# Stepwise substitutions in an antibody Fv against a BolA family protein

The target is a BolA family transcriptional regulator from Candidatus Woesearchaeota.

Target sequence: MMELFEKIKTKIESTLCDSFVEVRNERSQHVGHSAGGAHVGIKVIYEGFKDKTIVEQHQMIYRILKDEMKTEIHSLQIETKVN
Starting antibody Fv, VH and VL: VH: DVQLQESGPSLVKPSQTLSLTCSVTGDAEVNIFVSWIRKFPGNRLEYMGYVFGPGAYNYNPSLKSRISITRDTSKNQYYLDLNSVTTEDTATYYCANALDPYWGQGTLVTVSA VL: DIVLTQSPATLSVTPGNSVSLSCRASQSVSNSLHWYQQKSHESPRLLIKYNSTRVSGIPSRFRGRGRGTRFRLSINSVETEDFGMYFCQQAGSTPITFGGGTKLEIK

A model of the two together, with the target as the first chain:
């Protein structure tokens, strides 16, 4: 769990230079029927989100985490902001 | 190249769950964001949320306790479930590709006793 | 939530004349302001994305301008097919929100 969260944070920060990334456990907020696996919330603050729609900003993050979404992340919620 | 079509019941009773299907056809790579948007009588539009892949979603906070947007990857279909509806949920419901905002034709759902 | 206020609510125009539709945001939306047209019994159609970029196939008589909190859609020499509803949308912050619309109708 902690190793996964550090992996996610590092991967996003190394791809989005000068970004700020917070990773959190979202298990208690889940309403769906997911059992097991990681329930991850991510907040990313990045100037490169300027002039992009919120869905485009989220797509940038999903692309970075493509492999983790396959096996390690069961549920992902993303919040993005421009500073 | 991508076509979206909403389907589901046109009439739902109060307190029931409104369930709609968005079928995606055409040159559909399975990696699109599907959004649901509704238009109320009086021309007010509300973005309800999106789903991407098997586990990525984002809901409008105004609906968060009642809404579920999901995907059946085997059928290239996307689902909207809205629980505990009232007459105030009467609207035309659209699905759309959020990155390339083509909308379906929309389906009117009336909530009435 | 970011509130988008469109004005006027209704705009009557004789074909051939030009109009300008206003959209004001309660907070800055940067460049993530889009314009949709919706005619009766049709789905909304994206006209202008990112404030000023016309979508492919949209006539050049449609032009978007603005920045920050104040945005306008201009239609030069309105044609009969232009009548209908116009909505602005901000898509830069969650939740995505729409303006209340401007009805463009024949005078």
């Amino acid at each position: 769990m902690m190793e996964l969260f550090e992996k996610i944070k590092t991967k996003i920060e190394s791809t989005l230079c000068d970004s700020f990334v917070e990773v959190r456990n979202e298990r208690s907020q889940h309403v769906g029927h997911s059992a097991g696996g990681a329930h991850v919330g991510i907040k990313v603050i990045y100037e490169g989100f300027k002039d992009k729609t919120i869905v485009e900003q989220h797509q940038m993050i999903y692309r970075i985490l493509k492999d983790e979404m396959k096996t390690e992340i069961h549920s992902l919620q993303i919040e993005t902001k421009v500073n | 190249d991508v076509q979206l079509q909403e389907s589901g019941p046109s009439l739902v009773k109060p307190s029931q769950t409104l369930s709609l299907t968005c079928s995606v056809t055409g040159d559909a790579e399975v990696n699109i964001f599907v959004s649901w948007i509704r238009k109320f009588p009086g021309n007010r539009l509300e973005y309800m949320g999106y789903v991407f892949g098997p586990g990525a979603y984002n809901y409008n906070p105004s609906l968060k306790s009642r809404i579920s947007i999901t995907r059946d990857t085997s059928k290239n279909q996307y689902y909207l479930d809205l629980n505990s509806v009232t007459t105030e949920d009467t609207a035309t419901y659209y699905c759309a590709n959020a990155l390339d905002p083509y909308w379906g034709q929309g389906t009117l759902v009336t909530v009435s006793a | 939530d970011i509130v988008l206020t469109q004005s006027p609510a209704t705009l009557s125009v004789t074909p051939g004349n030009s109009v300008s539709l206003s959209c004001r945001a309660s907070q800055s939306v940067s460049n993530s302001l889009h314009w949709y047209q919706q005619k009766s019994h049709e789905s909304p159609r994206l006209l202008i994305k990112y404030n000023s970029t016309r979508v492919s196939g949209i006539p050049s008589r449609f032009r978007g301008r603005g920045r920050g909190t104040r945005f306008r859609l201009s239609i030069n020499s309105v044609e009969t097919e232009d009548f209908g509803m116009y909505f602005c949308q901000q898509a830069g912050s969650t939740p995505i929100t729409f303006g209340g619309g401007t009805k463009l109708e024949i005078k």

All structures and outcomes here are computed, not measured: each change in binding is read from how a structure prediction model rates the variant's interface. Residues are numbered sequentially along each chain.

Step 1. The substitutions were VH Tyr50→Arg + VL Ile96→Ala. This form of the binder was predicted to grip the target far less tightly, so the working design stayed as it was. Tyr50, in CDR-H2, had rested against target Val55 and His58 and hydrogen-bonded to His58; Ile96, in CDR-L3, had covered target Ile54. The model settled on no reliable placement for the variant, so new contacts cannot be read. Losing an aromatic ring and an apolar side chain together probably hurt.

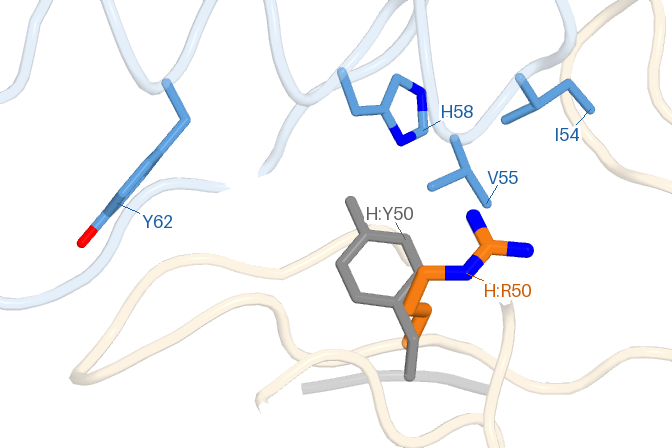
VH Tyr50→Arg (old side chain gray, new orange) near target Ile54, Val55, His58 and Tyr62 (blue). Each close-up shows one of several predicted models, with close polar atoms joined by dashes; the description keeps to bonds found in a majority of the models.

Step 2. The substitutions were VH Phe52→Trp + VH Gly55→Asn + VL Ala91→Val. The variant's affinity probably stayed level with the working design, which was kept. Trp52 lay against target Tyr62 just as Phe52 had. Asn55 kept the backbone pairing with target Leu76, and its side chain added hydrogen bonds to the backbone of Met69 and Ile73. Val91 repeated alanine's contacts with Thr53 and Ile54. The contacts do not show why the extra bonds brought no predicted gain.

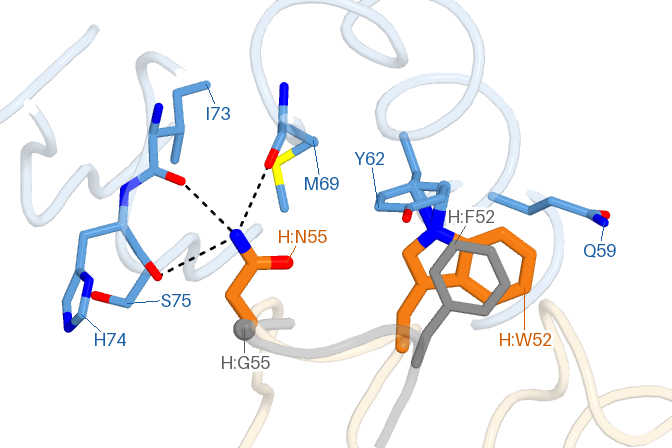
VH Gly55→Asn and Phe52→Trp near target Gln59, Tyr62, Met69, Ile73, His74 and Ser75.

Step 3. The substitutions were VH Gly55→Asn + VL Ser32→Asn. Next to the working design, this variant was predicted to bind the target better, and both substitutions were carried forward. In CDR-H2, Asn55 kept the backbone pairing with target Leu76, while its side chain touched His74 and hydrogen-bonded to that residue's backbone. In CDR-L1, Asn32 kept serine's hydrogen bond to the backbone of Lys52 and also reached Thr53. Polar side chains probably suit these exposed backbone groups, though the two effects cannot be separated.

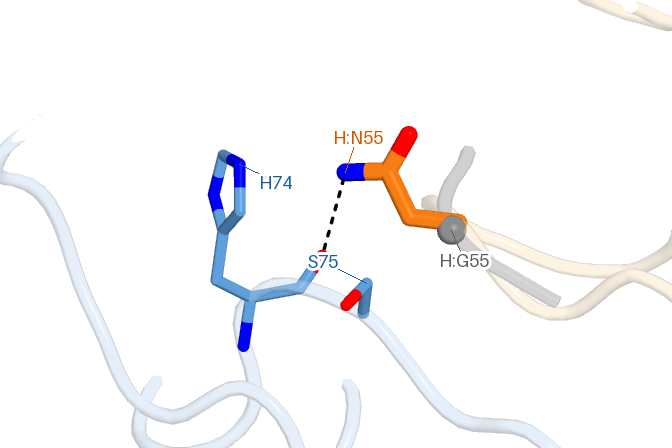
VH Gly55→Asn near target His74 and Ser75.

Step 4. The substitutions were VH Phe52→Ala + VL Asn31→Arg + VL Asn32→Phe. Flag on this trio: probable affinity loss, and the working design stood. Ala52 hardly reached target Tyr62, and Arg31 made only slight contact with Asp51 despite its opposite charge. Phe32 spread across Lys50, Asp51, Lys52 and Thr53 but gave up asparagine's hydrogen bond to the Lys52 backbone. VH Tyr50 also lost its contacts with Val55 and Tyr62. The smaller side chain at position 52 may be part of the cause.

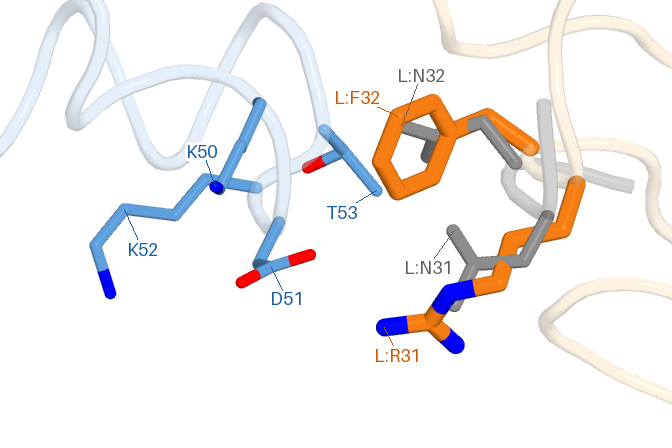
VL Asn32→Phe and Asn31→Arg near target Lys50, Asp51, Lys52 and Thr53.

Step 5. The substitutions were VH Pro54→Asp + VH Ala56→Val + VH Ala98→Leu. What this set did, by prediction, was boost binding, and all three entered the working design. Val56 kept contact with target Tyr62 and added Ile78. Leu98, in CDR-H3, still met Val55, and position 54 had no steady contact before or after. VH Tyr57 gained contacts with Ser75 and Leu76 and a backbone pairing with Ile78, while Phe33 and Tyr50 gave up some of theirs. Valine's larger apolar surface may have helped.

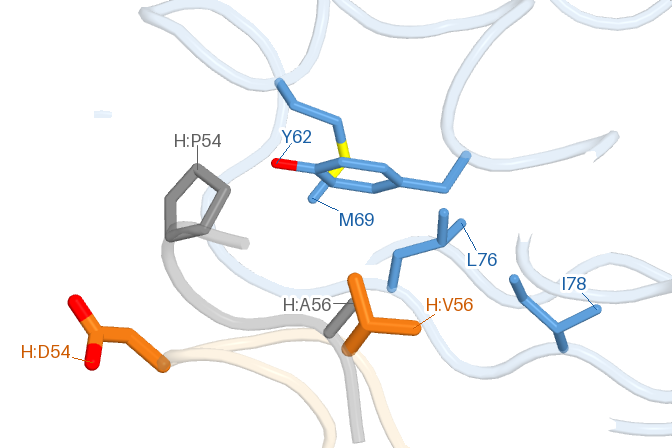
VH Ala56→Val and Pro54→Asp near target Tyr62, Met69, Leu76 and Ile78.

Step 6. The substitutions were VH Tyr59→Phe + VL Asn32→Tyr. The way the model sees it, this pair was a large loss for binding, and neither was kept. Tyr59 had used its backbone to hydrogen-bond to target Gln77, while the Asn32 side chain had bonded to the Lys52 backbone and touched Thr53. No trustworthy pose came back, so the contacts do not explain the drop or divide the blame.

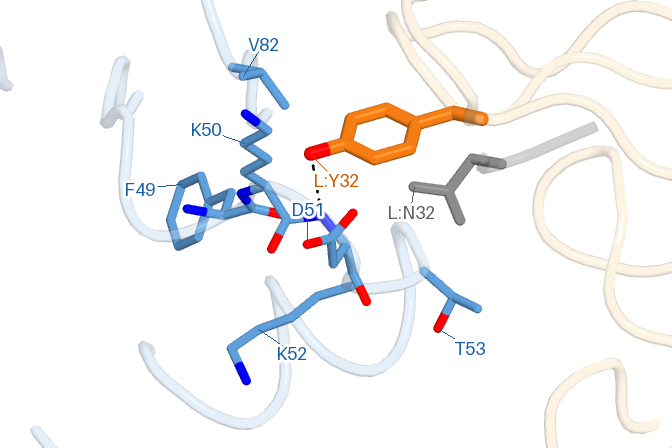
VL Asn32→Tyr near target Phe49, Lys50, Asp51, Lys52, Thr53 and Val82.

Step 7. The substitutions were VL Ala91→His + VL Gly92→Tyr, neighbors in CDR-L3. This form was predicted to grip the target far less tightly, and the working design was unchanged. His91 kept the backbone pairing with target Ile54 and touched Thr53. Tyr92 reached Val82, but the backbone hydrogen bond from position 92 to Gln57 disappeared. So did VL Thr94's backbone pairing with Thr80 and two VH contacts, Tyr59 with Gln77 and Leu98 with Val55. Two large side chains were probably too bulky here.

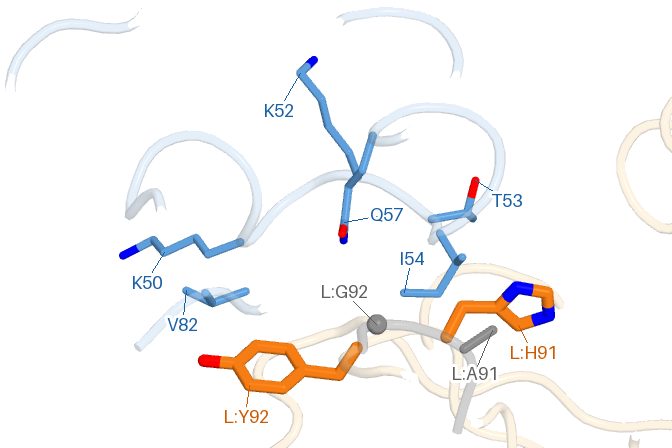
VL Ala91→His and Gly92→Tyr near target Lys50, Lys52, Thr53, Ile54, Gln57 and Val82.

Step 8. The substitutions were VH Leu99→Lys + VL Gly92→Ser + VL Ser93→Asp. The variant's predicted affinity probably rose above that of the working design, which took on all three. Ser92 preserved the backbone hydrogen bond to target Gln57. Asp93 lay against Lys81 and used its side chain to bond to the Val82 backbone, where serine had made only faint contacts. Lys99 rested on Val55, which Leu99 had scarcely met, although Leu98 let go of it. Opposite charges at Asp93 and Lys81 may have contributed.

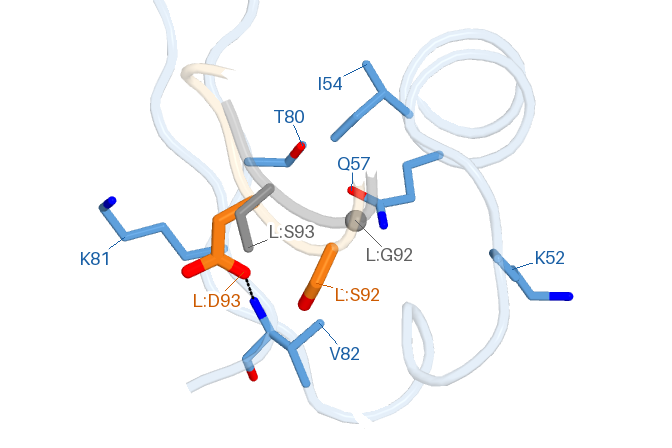
VL Ser93→Asp and Gly92→Ser near target Lys52, Ile54, Gln57, Thr80, Lys81 and Val82.

Step 9. The substitutions were VL Ser30→Gly + VL Tyr50→Leu + VL Ile96→Thr. Next to the working design, this variant was predicted to bind the target far worse, and it was set aside. Gly30 lost serine's contact with target Lys50 and its hydrogen bond to Asp51. Leu50 shifted from Thr53 to Asp51, and Thr96 no longer covered Ile54. Ser92's backbone bond to Gln57 also went. Replacing apolar isoleucine with a smaller, more polar residue probably cost something, but three changes overlap.

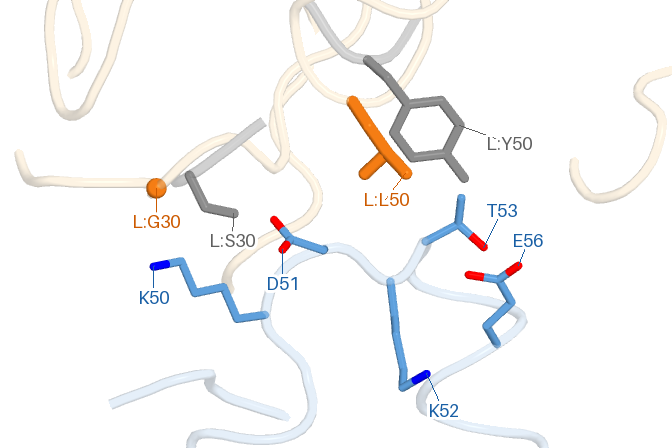
VL Tyr50→Leu and Ser30→Gly near target Lys50, Asp51, Lys52, Thr53 and Glu56.

Step 10. The substitutions were VH Tyr57→Leu + VL Asn31→Ala. Flag on this pair: probable large affinity loss, with no change to the working design. Leu57 kept both backbone pairings, with target Leu76 and Ile78, and still touched Gln77, but it lost tyrosine's packing against Leu76. Ala31 left only a trace of the contact with Asp51, and VH Tyr59 lost its backbone bond to Gln77. Losing tyrosine's aromatic ring may matter, since the strand pairing itself survived.

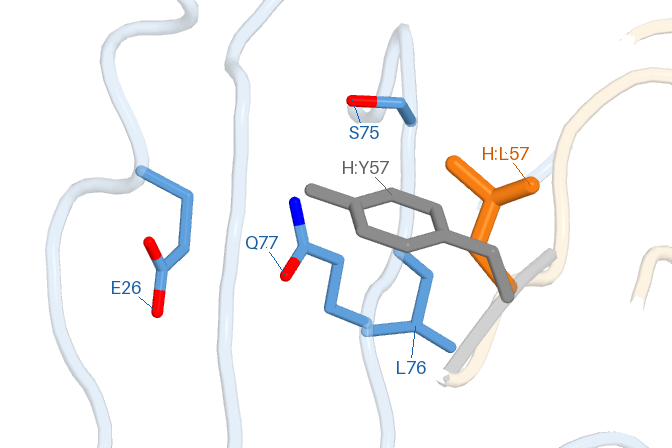
VH Tyr57→Leu near target Glu26, Ser75, Leu76 and Gln77.

Step 11. The substitutions were VL Tyr50→Phe + VL Ser92→Thr + VL Ile96→Pro. What this set did, by prediction, was leave binding about as it was, and the working design was retained. Phe50 still met target Thr53 and added Asp51. Thr92 kept the backbone bond to Gln57 and touched Val82, while Pro96 still covered Ile54. The similar result probably reflects similar size and character at positions 50 and 96.

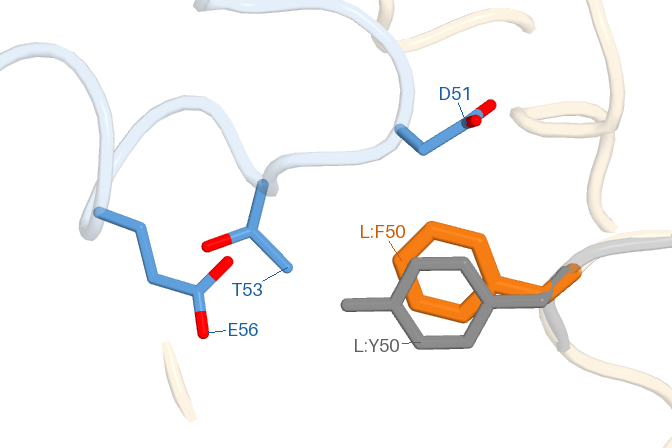
VL Tyr50→Phe near target Asp51, Thr53 and Glu56.

Step 12. The substitutions were VH Tyr57→Asp + VH Tyr59→Gln + VL Ser28→Thr. The way the model sees it, this set was a large loss for binding, and the working design stood. Tyr57 had paired through its backbone with target Leu76 and Ile78 and lain against Leu76 and Gln77; Tyr59 had bonded to Gln77 through its backbone. Ser28 had no steady contact. The new placement was too uncertain to interpret, but a charged aspartate probably suits the apolar Leu76 poorly.

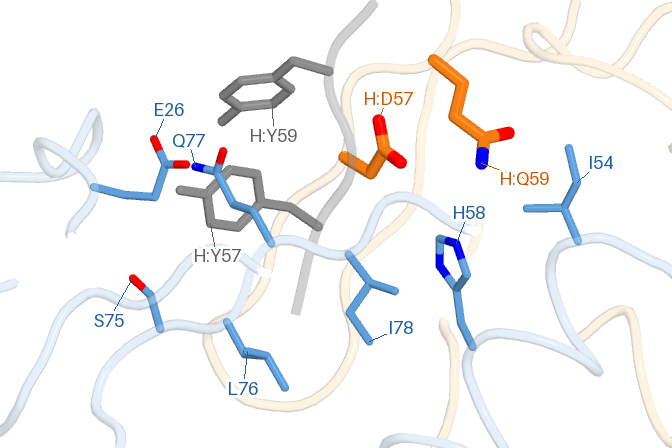
VH Tyr57→Asp and Tyr59→Gln near target Glu26, Ile54, His58, Ser75, Leu76, Gln77 and Ile78.

Step 13. The substitutions were VH Tyr57→Leu + VH Tyr59→Phe + VL Asp93→Pro. This form was predicted to grip the target far less tightly, and nothing was carried forward. Besides the two tyrosines' contacts, it put at risk Asp93's contact with target Lys81 and its side-chain bond to the Val82 backbone. Proline has neither the charge nor a side chain able to make that bond. The model gave no dependable pose, so the individual shares remain unknown.

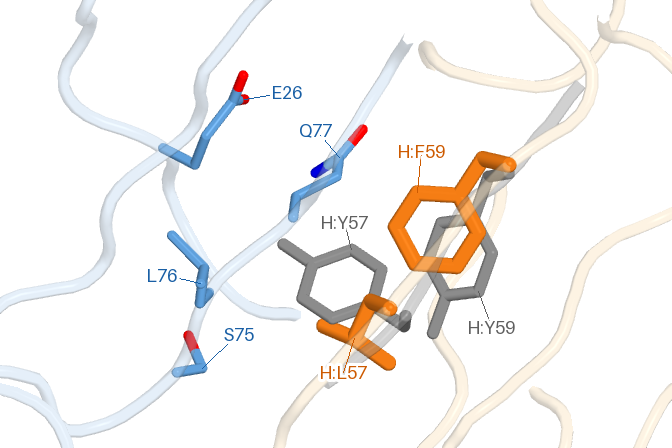
VH Tyr57→Leu and Tyr59→Phe near target Glu26, Ser75, Leu76 and Gln77.

Step 14. The substitutions were VL Asn31→Arg + VL Thr94→Ser. The variant's predicted affinity probably sank far below that of the working design, which was kept. Arg31 again met target Asp51 only weakly. Ser94 kept the backbone pairing and side-chain hydrogen bond with Thr80 but lost the contact with Ile54 and the backbone bond to Lys81. VH Tyr59's bond to Gln77 vanished as well. Serine lacks threonine's methyl group, which may explain the lost contact with Ile54.

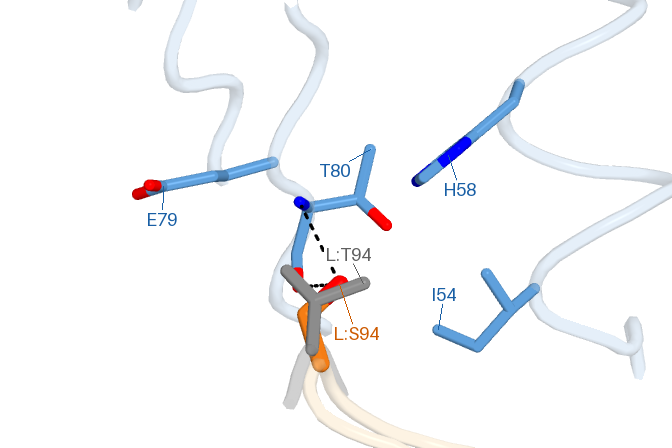
VL Thr94→Ser near target Ile54, His58, Glu79 and Thr80.

Step 15. The substitutions were VH Tyr57→Leu + VH Leu98→Pro. Next to the working design, this variant was predicted to bind the target far worse, and it was dropped. Leu98 had only grazed target Val55, whereas Tyr57 had held Leu76, Gln77 and Ile78. That hints at position 57 as the costlier change, but the variant's pose was unreliable and the pair was not separated.

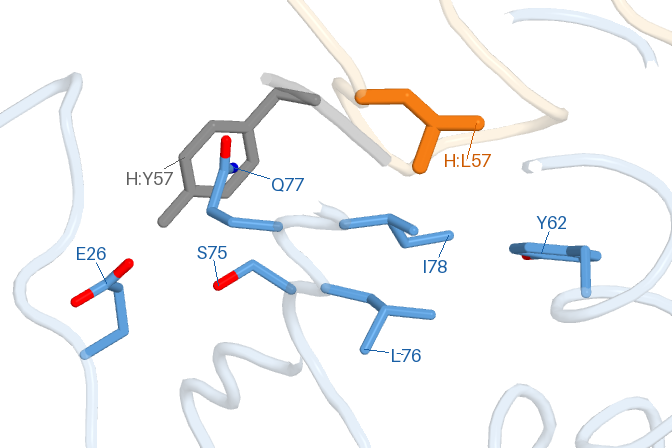
VH Tyr57→Leu near target Glu26, Tyr62, Ser75, Leu76, Gln77 and Ile78.

Step 16. The substitutions were VH Gly53→Ile + VL Val55→Asp. Flag on this pair: probable affinity gain, and both joined the working design. Ile53 packed against target Tyr62, which glycine had not steadily touched. Neighboring VH Asp54 now hydrogen-bonded to Tyr62 and lay against it, and Val56 added Leu76. VL position 55 had no steady contact before or after, and Ser30 lost its bond to Asp51. The new apolar contact at Tyr62 is the likelier source of the gain.

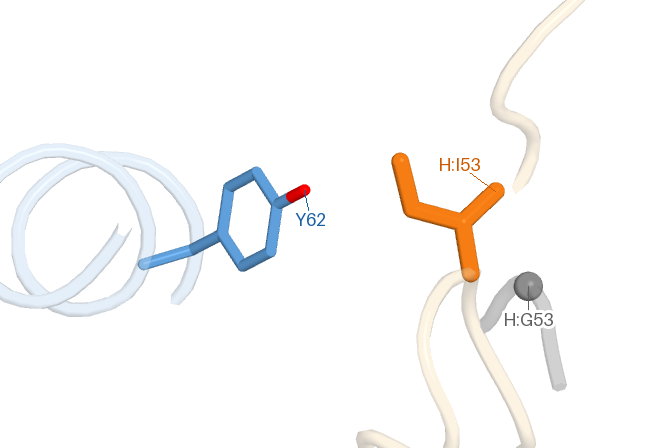
VH Gly53→Ile near target Tyr62.

Step 17. The substitutions were VH Asp54→Val + VH Tyr59→Ser. What this pair did, by prediction, was reduce binding by a large margin, and the working design stayed put. Val54 lost both the hydrogen bond and the contact with target Tyr62. Ser59 hardly touched Gln77 and lost the backbone bond to it. Val56, Leu98 and VL Thr94 each gave up an apolar contact too. Valine cannot replace aspartate's side-chain hydrogen bond, which probably accounts for part of the loss.

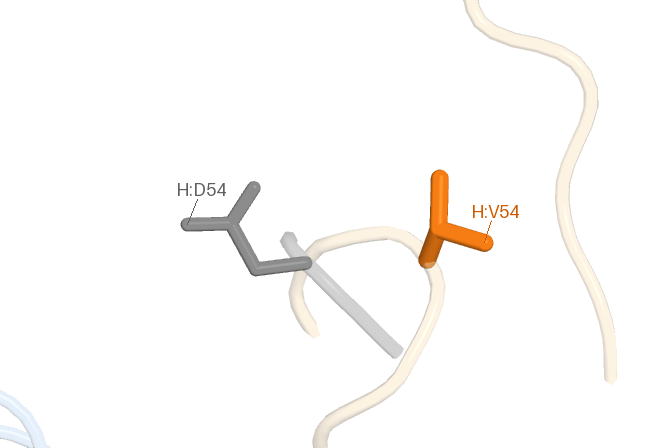
VH Asp54→Val, with the old binder laid onto the new pose; no target residue is close enough to be drawn.

Step 18. The substitutions were VL Ser30→Trp + VL Ala91→Ser. The way the model sees it, this pair was roughly a non-event for binding, and it was not adopted. Trp30 kept the contact with target Lys50 and added Val82. Ser91 kept alanine's contact with Thr53 and the backbone pairing with Ile54. The wider reach of tryptophan brought no clear predicted benefit.

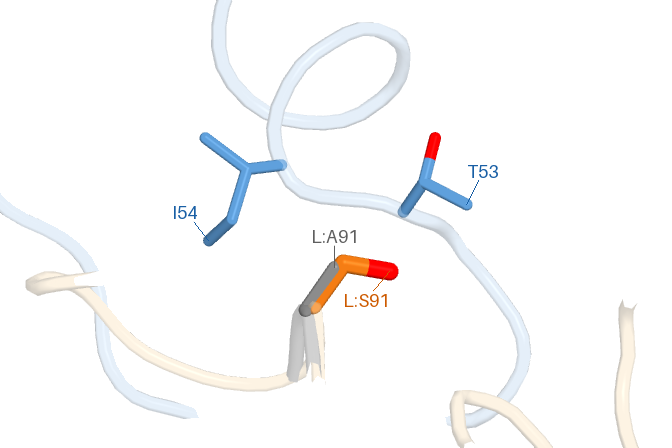
VL Ala91→Ser near target Thr53 and Ile54.

The overall best was therefore the working design from step 16, predicted to bind far better than the starting Fv.

Final design, VH and VL: VH: DVQLQESGPSLVKPSQTLSLTCSVTGDAEVNIFVSWIRKFPGNRLEYMGYVFIDNVYNYNPSLKSRISITRDTSKNQYYLDLNSVTTEDTATYYCANLKDPYWGQGTLVTVSA VL: DIVLTQSPATLSVTPGNSVSLSCRASQSVSNNLHWYQQKSHESPRLLIKYNSTRDSGIPSRFRGRGRGTRFRLSINSVETEDFGMYFCQQASDTPITFGGGTKLEIK

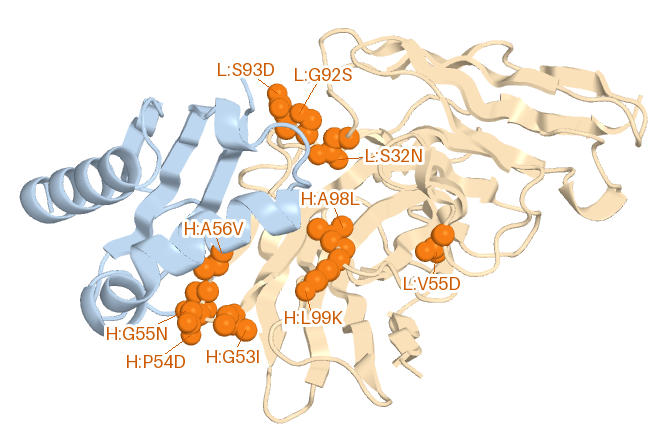
The whole final complex, target pale blue and binder pale orange, with side chains that differ from the start as orange spheres.

What this target wants from a binder. The predictions favor a CDR-H2 that runs along the target strand from Ser75 to Lys81 while covering helix residue Tyr62. Position 52 wants an aromatic side chain, position 53 tolerates isoleucine, and valine fits at 56. Aspartate at 54 and asparagine at 55 add polar contacts. Tyr57 and Tyr59 are best left alone: every variant tried at either was predicted far worse, though always with other changes alongside.

In VL, asparagine suits positions 31 and 32, close to Asp51 and the Lys52 backbone; larger or charged replacements there came with losses. Position 50 favors an aromatic ring. Position 91 should stay small, and position 92 accepts serine or threonine but probably not tyrosine. Aspartate at 93 suits Lys81, threonine at 94 seems worth keeping, and position 96 needs an apolar side chain large enough to cover Ile54. Most substitutions were tested together, so these are leanings of the model, best checked one at a time.